Interviewer: The target is a bacterial DUF2249 domain-containing protein: MPNQELDLRAIPHGQRHGLVFAAFDELKLNESFVLVNDHDPNPLRMQMDFMRHGQLGWEYLERGPEAFRVKISRVAEARGKDGK

The starting design is a 93-residue minibinder: SNLEEYTPEELAKNVKKIIKTIKNAKKIIKEKKKALKKKKKDDDDAEEEISEIEDNLEMIKTFKKFLKENKERIIEVVKDPKLLKELEKILKQ

Predicted starting complex, target first:
């Protein structure tokens, strides 16, 4: 069970969302990681909710002021290979 | 591929939500860019503004790509003429 953190604050802009999707796509059912960000990652959540419909678990562990921490989980199997 | 998992009703609802989300994100970007012009480059608040701008831009790009790639299916399923007009407007930008 990875409790690994993916800290977006250390990643250049433009590469952030792609890395989160890649990490999510590697998750097996019920596996998770912790996303760390300098602001509420609501745009990313909306994007993932839509692009990985029905697969995403999203739980805020910390809501600022210094950092946002979100537990991102796979709660259902991917539907198709190209669906990622 | 995950797009085929939406029923017509779900697709219509999500298209409306996506368009609203894009419109709101463009407003946020405009506001954040204006605020950024008033800040020094090395300001910690400036970095947060940049991060928020970039997050919204990445989301908009993804959602517009989805709408563009699925335009024909959306037109077949969505019955709301106001929504279809907004779709055309968003895709022109």

How does it sit?

Designer: Binder helix 2 runs from the target's His13, His17 and His39 to its Gln47 and Phe50. Helix 1 and the N-terminal loop also gather around target Phe50. The structures and binding outcomes here are all predictions, with no measurements behind them.

Interviewer: Binder loop residue Glu5 forms a salt bridge with target Arg79. What happens to affinity with p.Glu5Phe?

Designer: Predicted affinity holds steady. The ring lies against that arginine, perhaps compensating for the lost charge pair. The start remains the running best.

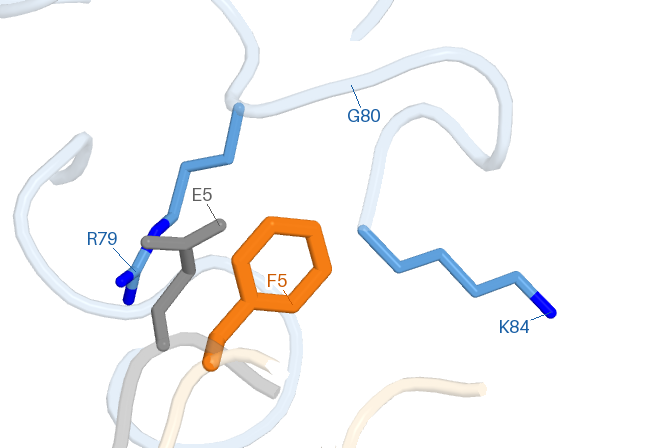
The p.Glu5Phe site by target Arg79, with the old side chain gray, the new orange and target residues blue. The close-ups each come from a single predicted structure, whose polar contacts are dashed; the text counts only contacts that most of the models share.

Interviewer: Loop residue Tyr6 touches target Phe50 and His53, hydrogen-bonding to the former's backbone. Helix 2's Phe63 contacts target Gln47 and Phe50. Is p.Tyr6Val with p.Phe63Tyr stronger, weaker or unchanged?

Designer: Weaker, as modelled. Tyr63 adds target Met51, but Val6 makes no lasting contact. Either mutation could be responsible.

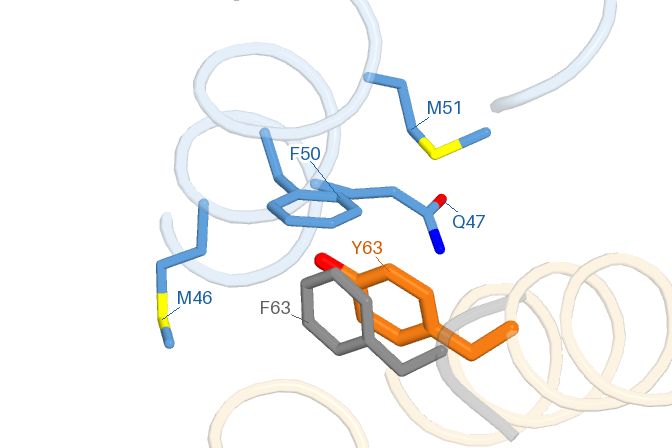
The p.Phe63Tyr site with target Gln47, Phe50 and Met51.

Interviewer: Helix 2's Glu48 grazes target Asp38 and His39. What does p.Glu48Asn do alongside p.Phe63Ser?

Designer: The pair weakens predicted binding. Ser63 hydrogen-bonds to target Gln47 but leaves Phe50, and the binder shifts. Losing the ring plausibly matters, though it isn't isolated.

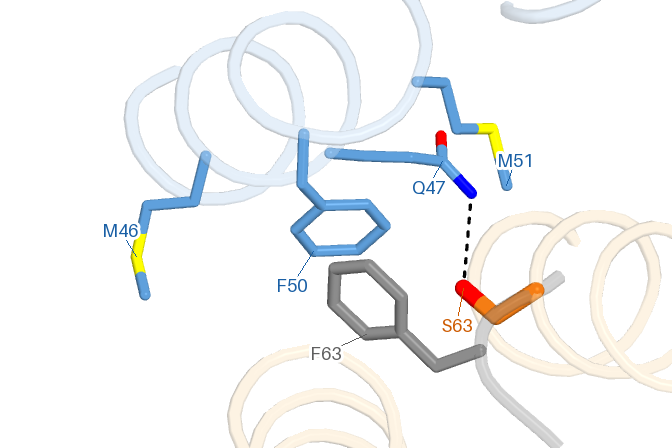
The p.Phe63Ser site with target Gln47 and Phe50.

Interviewer: Helix 1's Ile18 rests on target Phe50, and helix 2's Glu47 brushes target His13. Can I order p.Ile18Ala with p.Glu47Ala without losing binding?

Designer: No, binding is expected to drop. Neither alanine holds a contact, and binder Tyr6 also releases target Phe50, suggesting that cluster loosens.

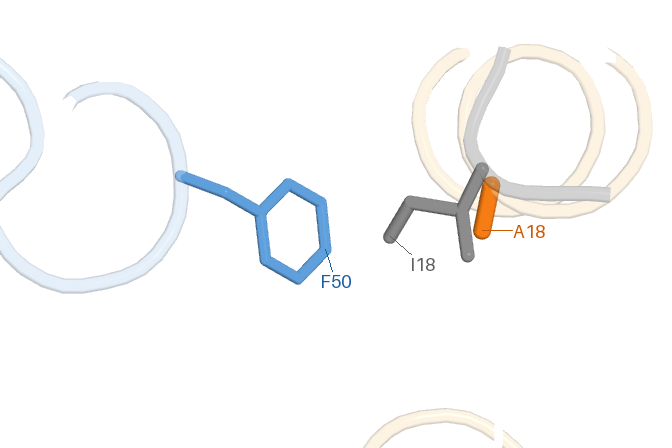
The p.Ile18Ala site with target Phe50.

Interviewer: Helix 2's Asn56 hardly reaches target Pro43. Does p.Asn56Tyr weaken the interaction?

Designer: Yes, in the prediction. Tyrosine settles against the proline, but binder Ile50 loses target His13. The added bulk may disturb the helix's seating.

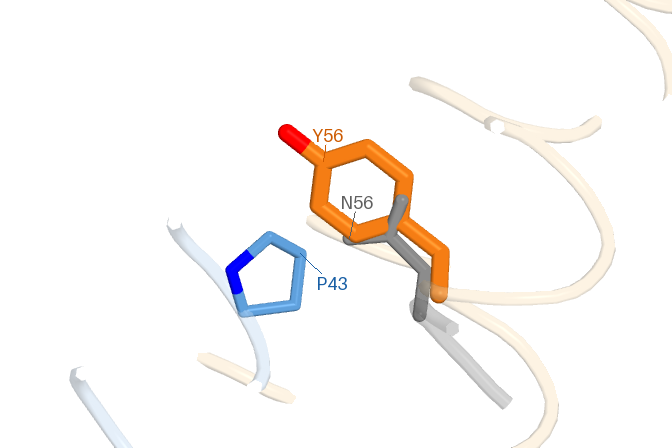
The p.Asn56Tyr site with target Pro43.

Interviewer: Back to binder Phe63, against target Gln47 and Phe50. What happens to affinity with p.Phe63Tyr alone?

Designer: Predicted affinity falls sharply, and no reliable binding arrangement emerges. The hydroxyl may suit this snug site poorly. Why it fares less badly alongside p.Tyr6Val is unclear.

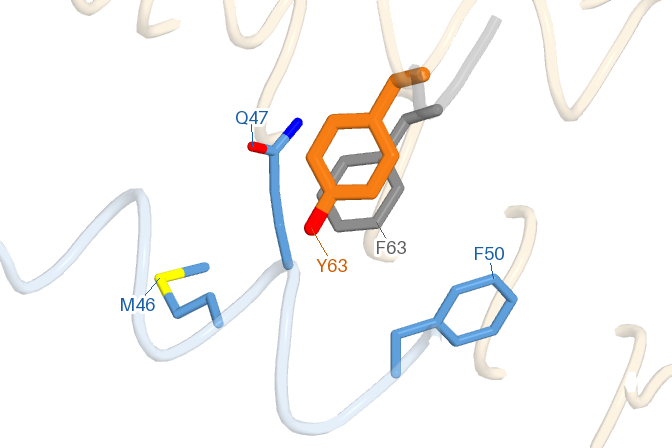
The p.Phe63Tyr site with target Met46, Gln47 and Phe50.

Interviewer: In helix 2, Glu52 touches target His39, and Met59 covers target Pro43 and Met46. Is p.Glu52Thr with p.Met59Ala stronger, weaker or unchanged?

Designer: Much weaker, by prediction. Thr52 only skims the histidine, and Ala59 meets target Gln47 instead of the nonpolar patch. Lost hydrophobic packing is a plausible cause, but the mutations come together.

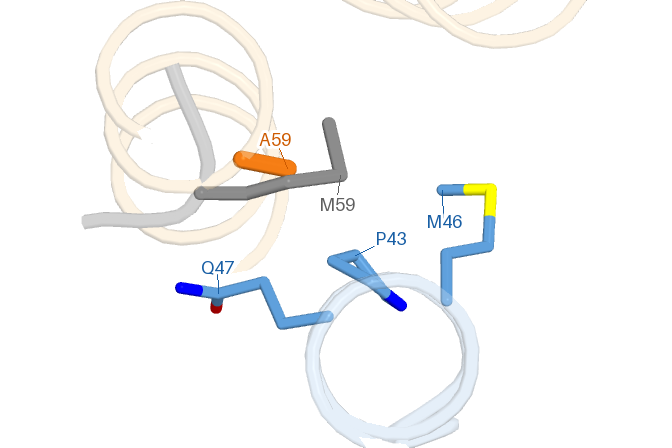
The p.Met59Ala site with target Pro43, Met46 and Gln47.

Interviewer: Helix 2's Glu58 hydrogen-bonds to the backbone of target Gly14 and His17. What does p.Glu58Gln do together with p.Phe63Met, at the ring beside target Phe50?

Designer: They greatly weaken predicted binding, leaving no dependable placement. The design gives up both a carboxylate suited to backbone NH groups and an aromatic ring, so the blame can't be divided.

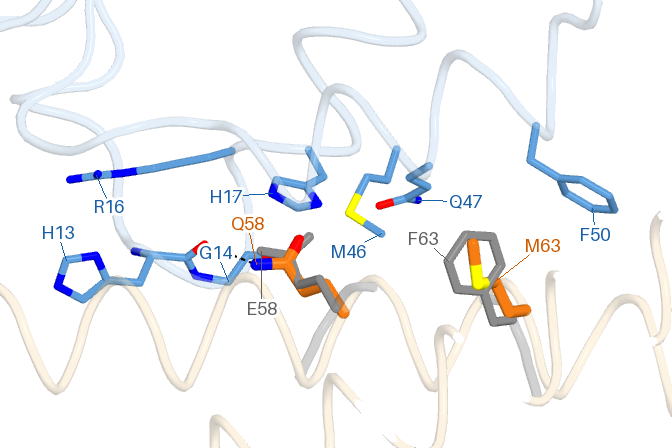
The p.Glu58Gln and p.Phe63Met sites with target Gly14, His17 and Phe50.

Interviewer: Loop residue Asn2 hydrogen-bonds to target Met51's backbone. Can I safely order p.Asn2Arg with p.Glu52His, beside target His39?

Designer: Yes, predicted binding holds steady. His52 keeps that contact. Arg2 bonds to target Phe50's backbone while binder Tyr6 loses its bond there, possibly an even trade. Neither mutation is kept.

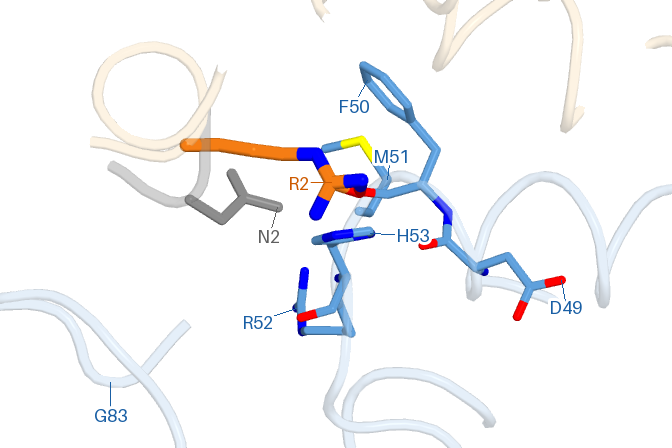
The p.Asn2Arg site with target Phe50 and Met51.

Interviewer: Does p.Glu5Asp, shortening the salt-bridge partner of target Arg79, weaken the interaction?

Designer: No, the modelled interaction is essentially unaffected. Aspartate scarcely reaches the arginine, so the bridge seems dispensable. The running best stays.

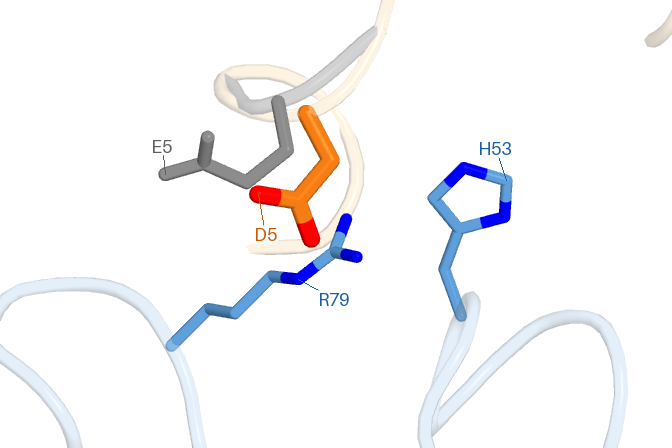
The p.Glu5Asp site with target His53 and Arg79.

Interviewer: Helix 2's Ser51 hydrogen-bonds to target Arg16 and Asp38. What happens to affinity with p.Ser51Asn?

Designer: Computed affinity falls. Asparagine bonds to target His13 and Asp38, but binder Glu58 loses its backbone bonds. A larger residue may push the helix out of position.

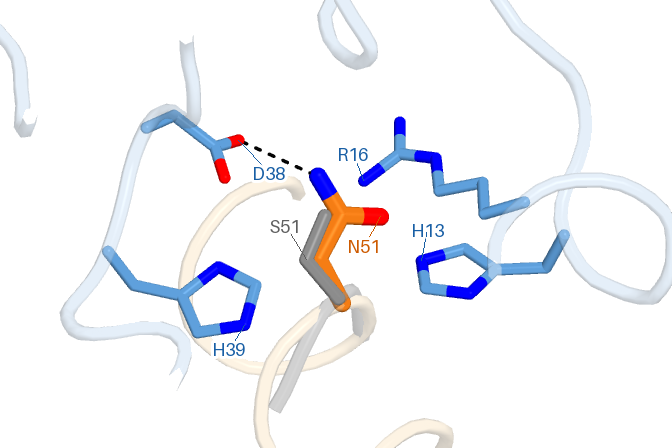
The p.Ser51Asn site with target His13, Arg16 and Asp38.

Interviewer: Now p.Met59Ile, over target Pro43 and Met46: stronger, weaker or unchanged?

Designer: A weaker predicted binder. Isoleucine touches target His17, Pro43, Leu44 and Gln47 but misses Met46, and binder Asp55 and Glu58 lose hydrogen bonds. Methionine's flexible reach probably fits better than a branched chain.

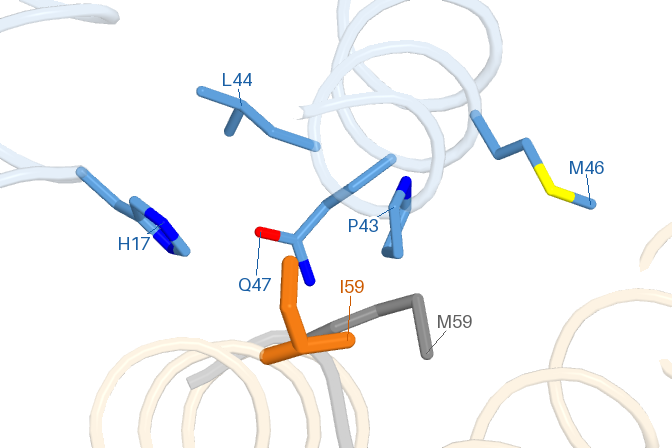
The p.Met59Ile site with target His17, Pro43, Leu44, Met46 and Gln47.

Interviewer: In the loop, Asn2 contacts target Met51 and Glu5 pairs with target Arg79. What does p.Asn2Ala with p.Glu5Phe do?

Designer: It strengthens predicted binding, and this design becomes the running best. Ala2 nestles against target Phe50, and Phe5 against target His53 and Arg79. Since p.Glu5Phe alone is neutral, the gain appears to need alanine, alone or in partnership, perhaps for closer nonpolar packing.

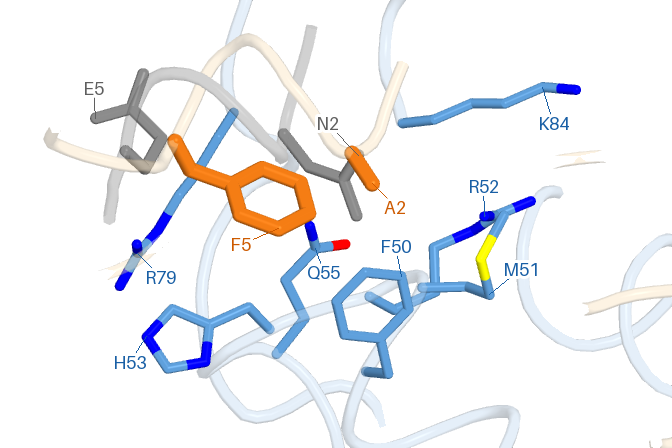
The p.Asn2Ala and p.Glu5Phe sites with target Phe50, His53 and Arg79.

Interviewer: Ile18 meets target Phe50, and Glu58 holds the target's Gly14 and His17 backbone. Can I add p.Ile18Phe and p.Glu58Leu without losing binding?

Designer: No, expect a large drop. Phe18 keeps its contact, and Leu58 touches target His17 and Gln47 but cannot make the hydrogen bonds. Binder Ser51 also loses target Asp38. I suspect the missing carboxylate, though the new ring may contribute.

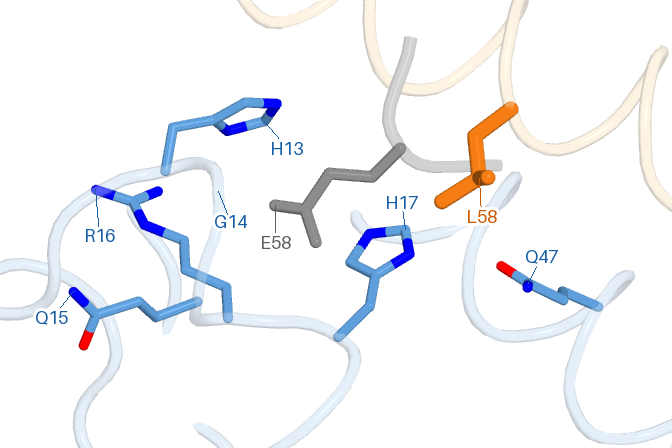
The p.Glu58Leu site with target Gly14, His17 and Gln47.

Interviewer: Loop residue Glu4 grazes target Gly80. Does p.Glu4Asp with p.Glu58Val, at that same backbone-binding position, weaken the interaction?

Designer: Yes, the modelled interaction weakens. Asp4 makes no stable contact, and Val58 merely leans on target His17. This again points to Glu58's hydrogen bonds without isolating them.

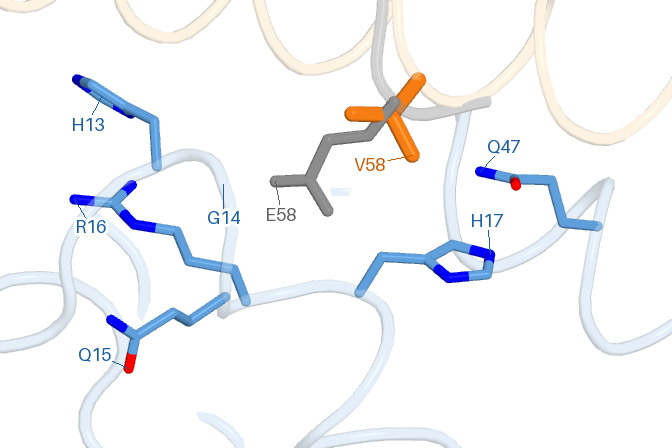
The p.Glu58Val site with target Gly14 and His17.

Interviewer: In the running best, Ser51 hydrogen-bonds to target Asp38. What happens to affinity with p.Ser51Phe?

Designer: Predicted affinity falls steeply. The ring contacts target His13, Asp38 and His39, but serine's bond disappears, as does binder Glu58's bond to target Gly14. As with asparagine, crowding seems likely.

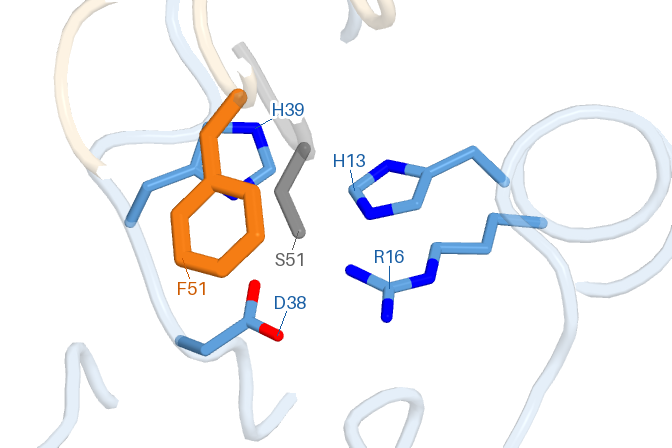
The p.Ser51Phe site with target His13, Asp38 and His39.

Interviewer: Helix 2's Thr62 touches and hydrogen-bonds to target Gln47. Is p.Thr62Ser stronger, weaker or unchanged?

Designer: Stronger, as computed, so it joins the running best. Serine keeps the same contacts, which leaves the gain unexplained. Dropping a methyl group might ease the fit.

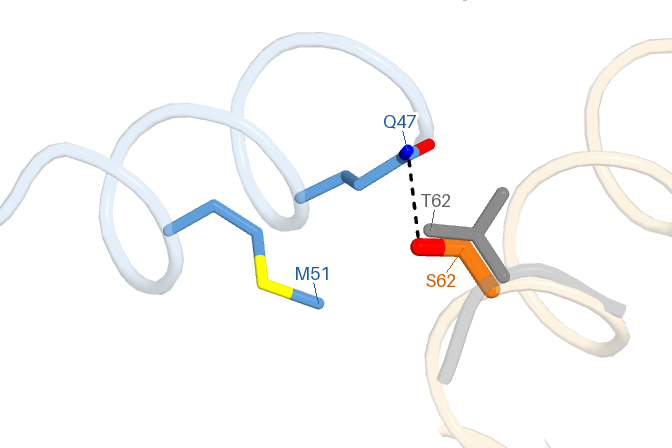
The p.Thr62Ser site with target Gln47 and Met51.

Interviewer: Which design is best overall?

Designer: The one carrying p.Asn2Ala, p.Glu5Phe and p.Thr62Ser, predicted to bind far better than the start, with a confidently modelled interface: SALEFYTPEELAKNVKKIIKTIKNAKKIIKEKKKALKKKKKDDDDAEEEISEIEDNLEMIKSFKKFLKENKERIIEVVKDPKLLKELEKILKQ

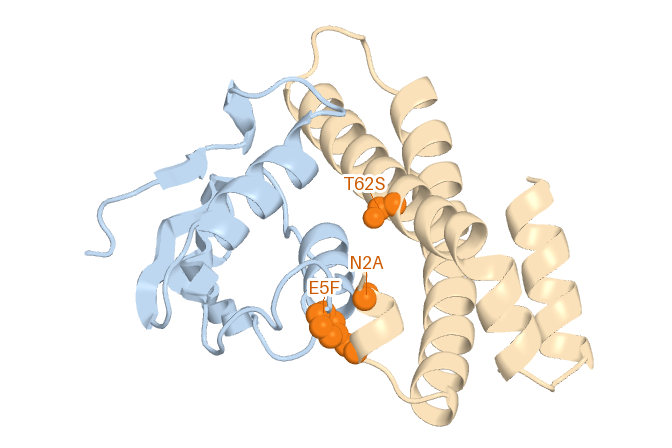
The final complex, with the target pale blue, the binder pale orange and side chains that differ from the start as orange spheres.

Interviewer: What does this target want from a binder?

Designer: The predictions favor surrounding target Phe50 with binder Ala2, Tyr6, Ile18, Phe63 and Phe66, with Phe5 beside target Arg79. Along helix 2, they favor flexible Met59 over target Pro43 and Met46, and small hydroxyl residues at 51 and 62, facing target Asp38 and Gln47. They also favor keeping Glu58 at the target's Gly14 and His17 backbone, although it only changes in paired mutations. Binder Asp55, never varied, bonds to target His17 and His39.

The predictions disfavor added bulk at binder positions 51 and 56, branching at 59 and tyrosine at 63. New contacts often come at the cost of existing hydrogen bonds, so preserving how helix 2 sits appears more valuable than touching more of the target.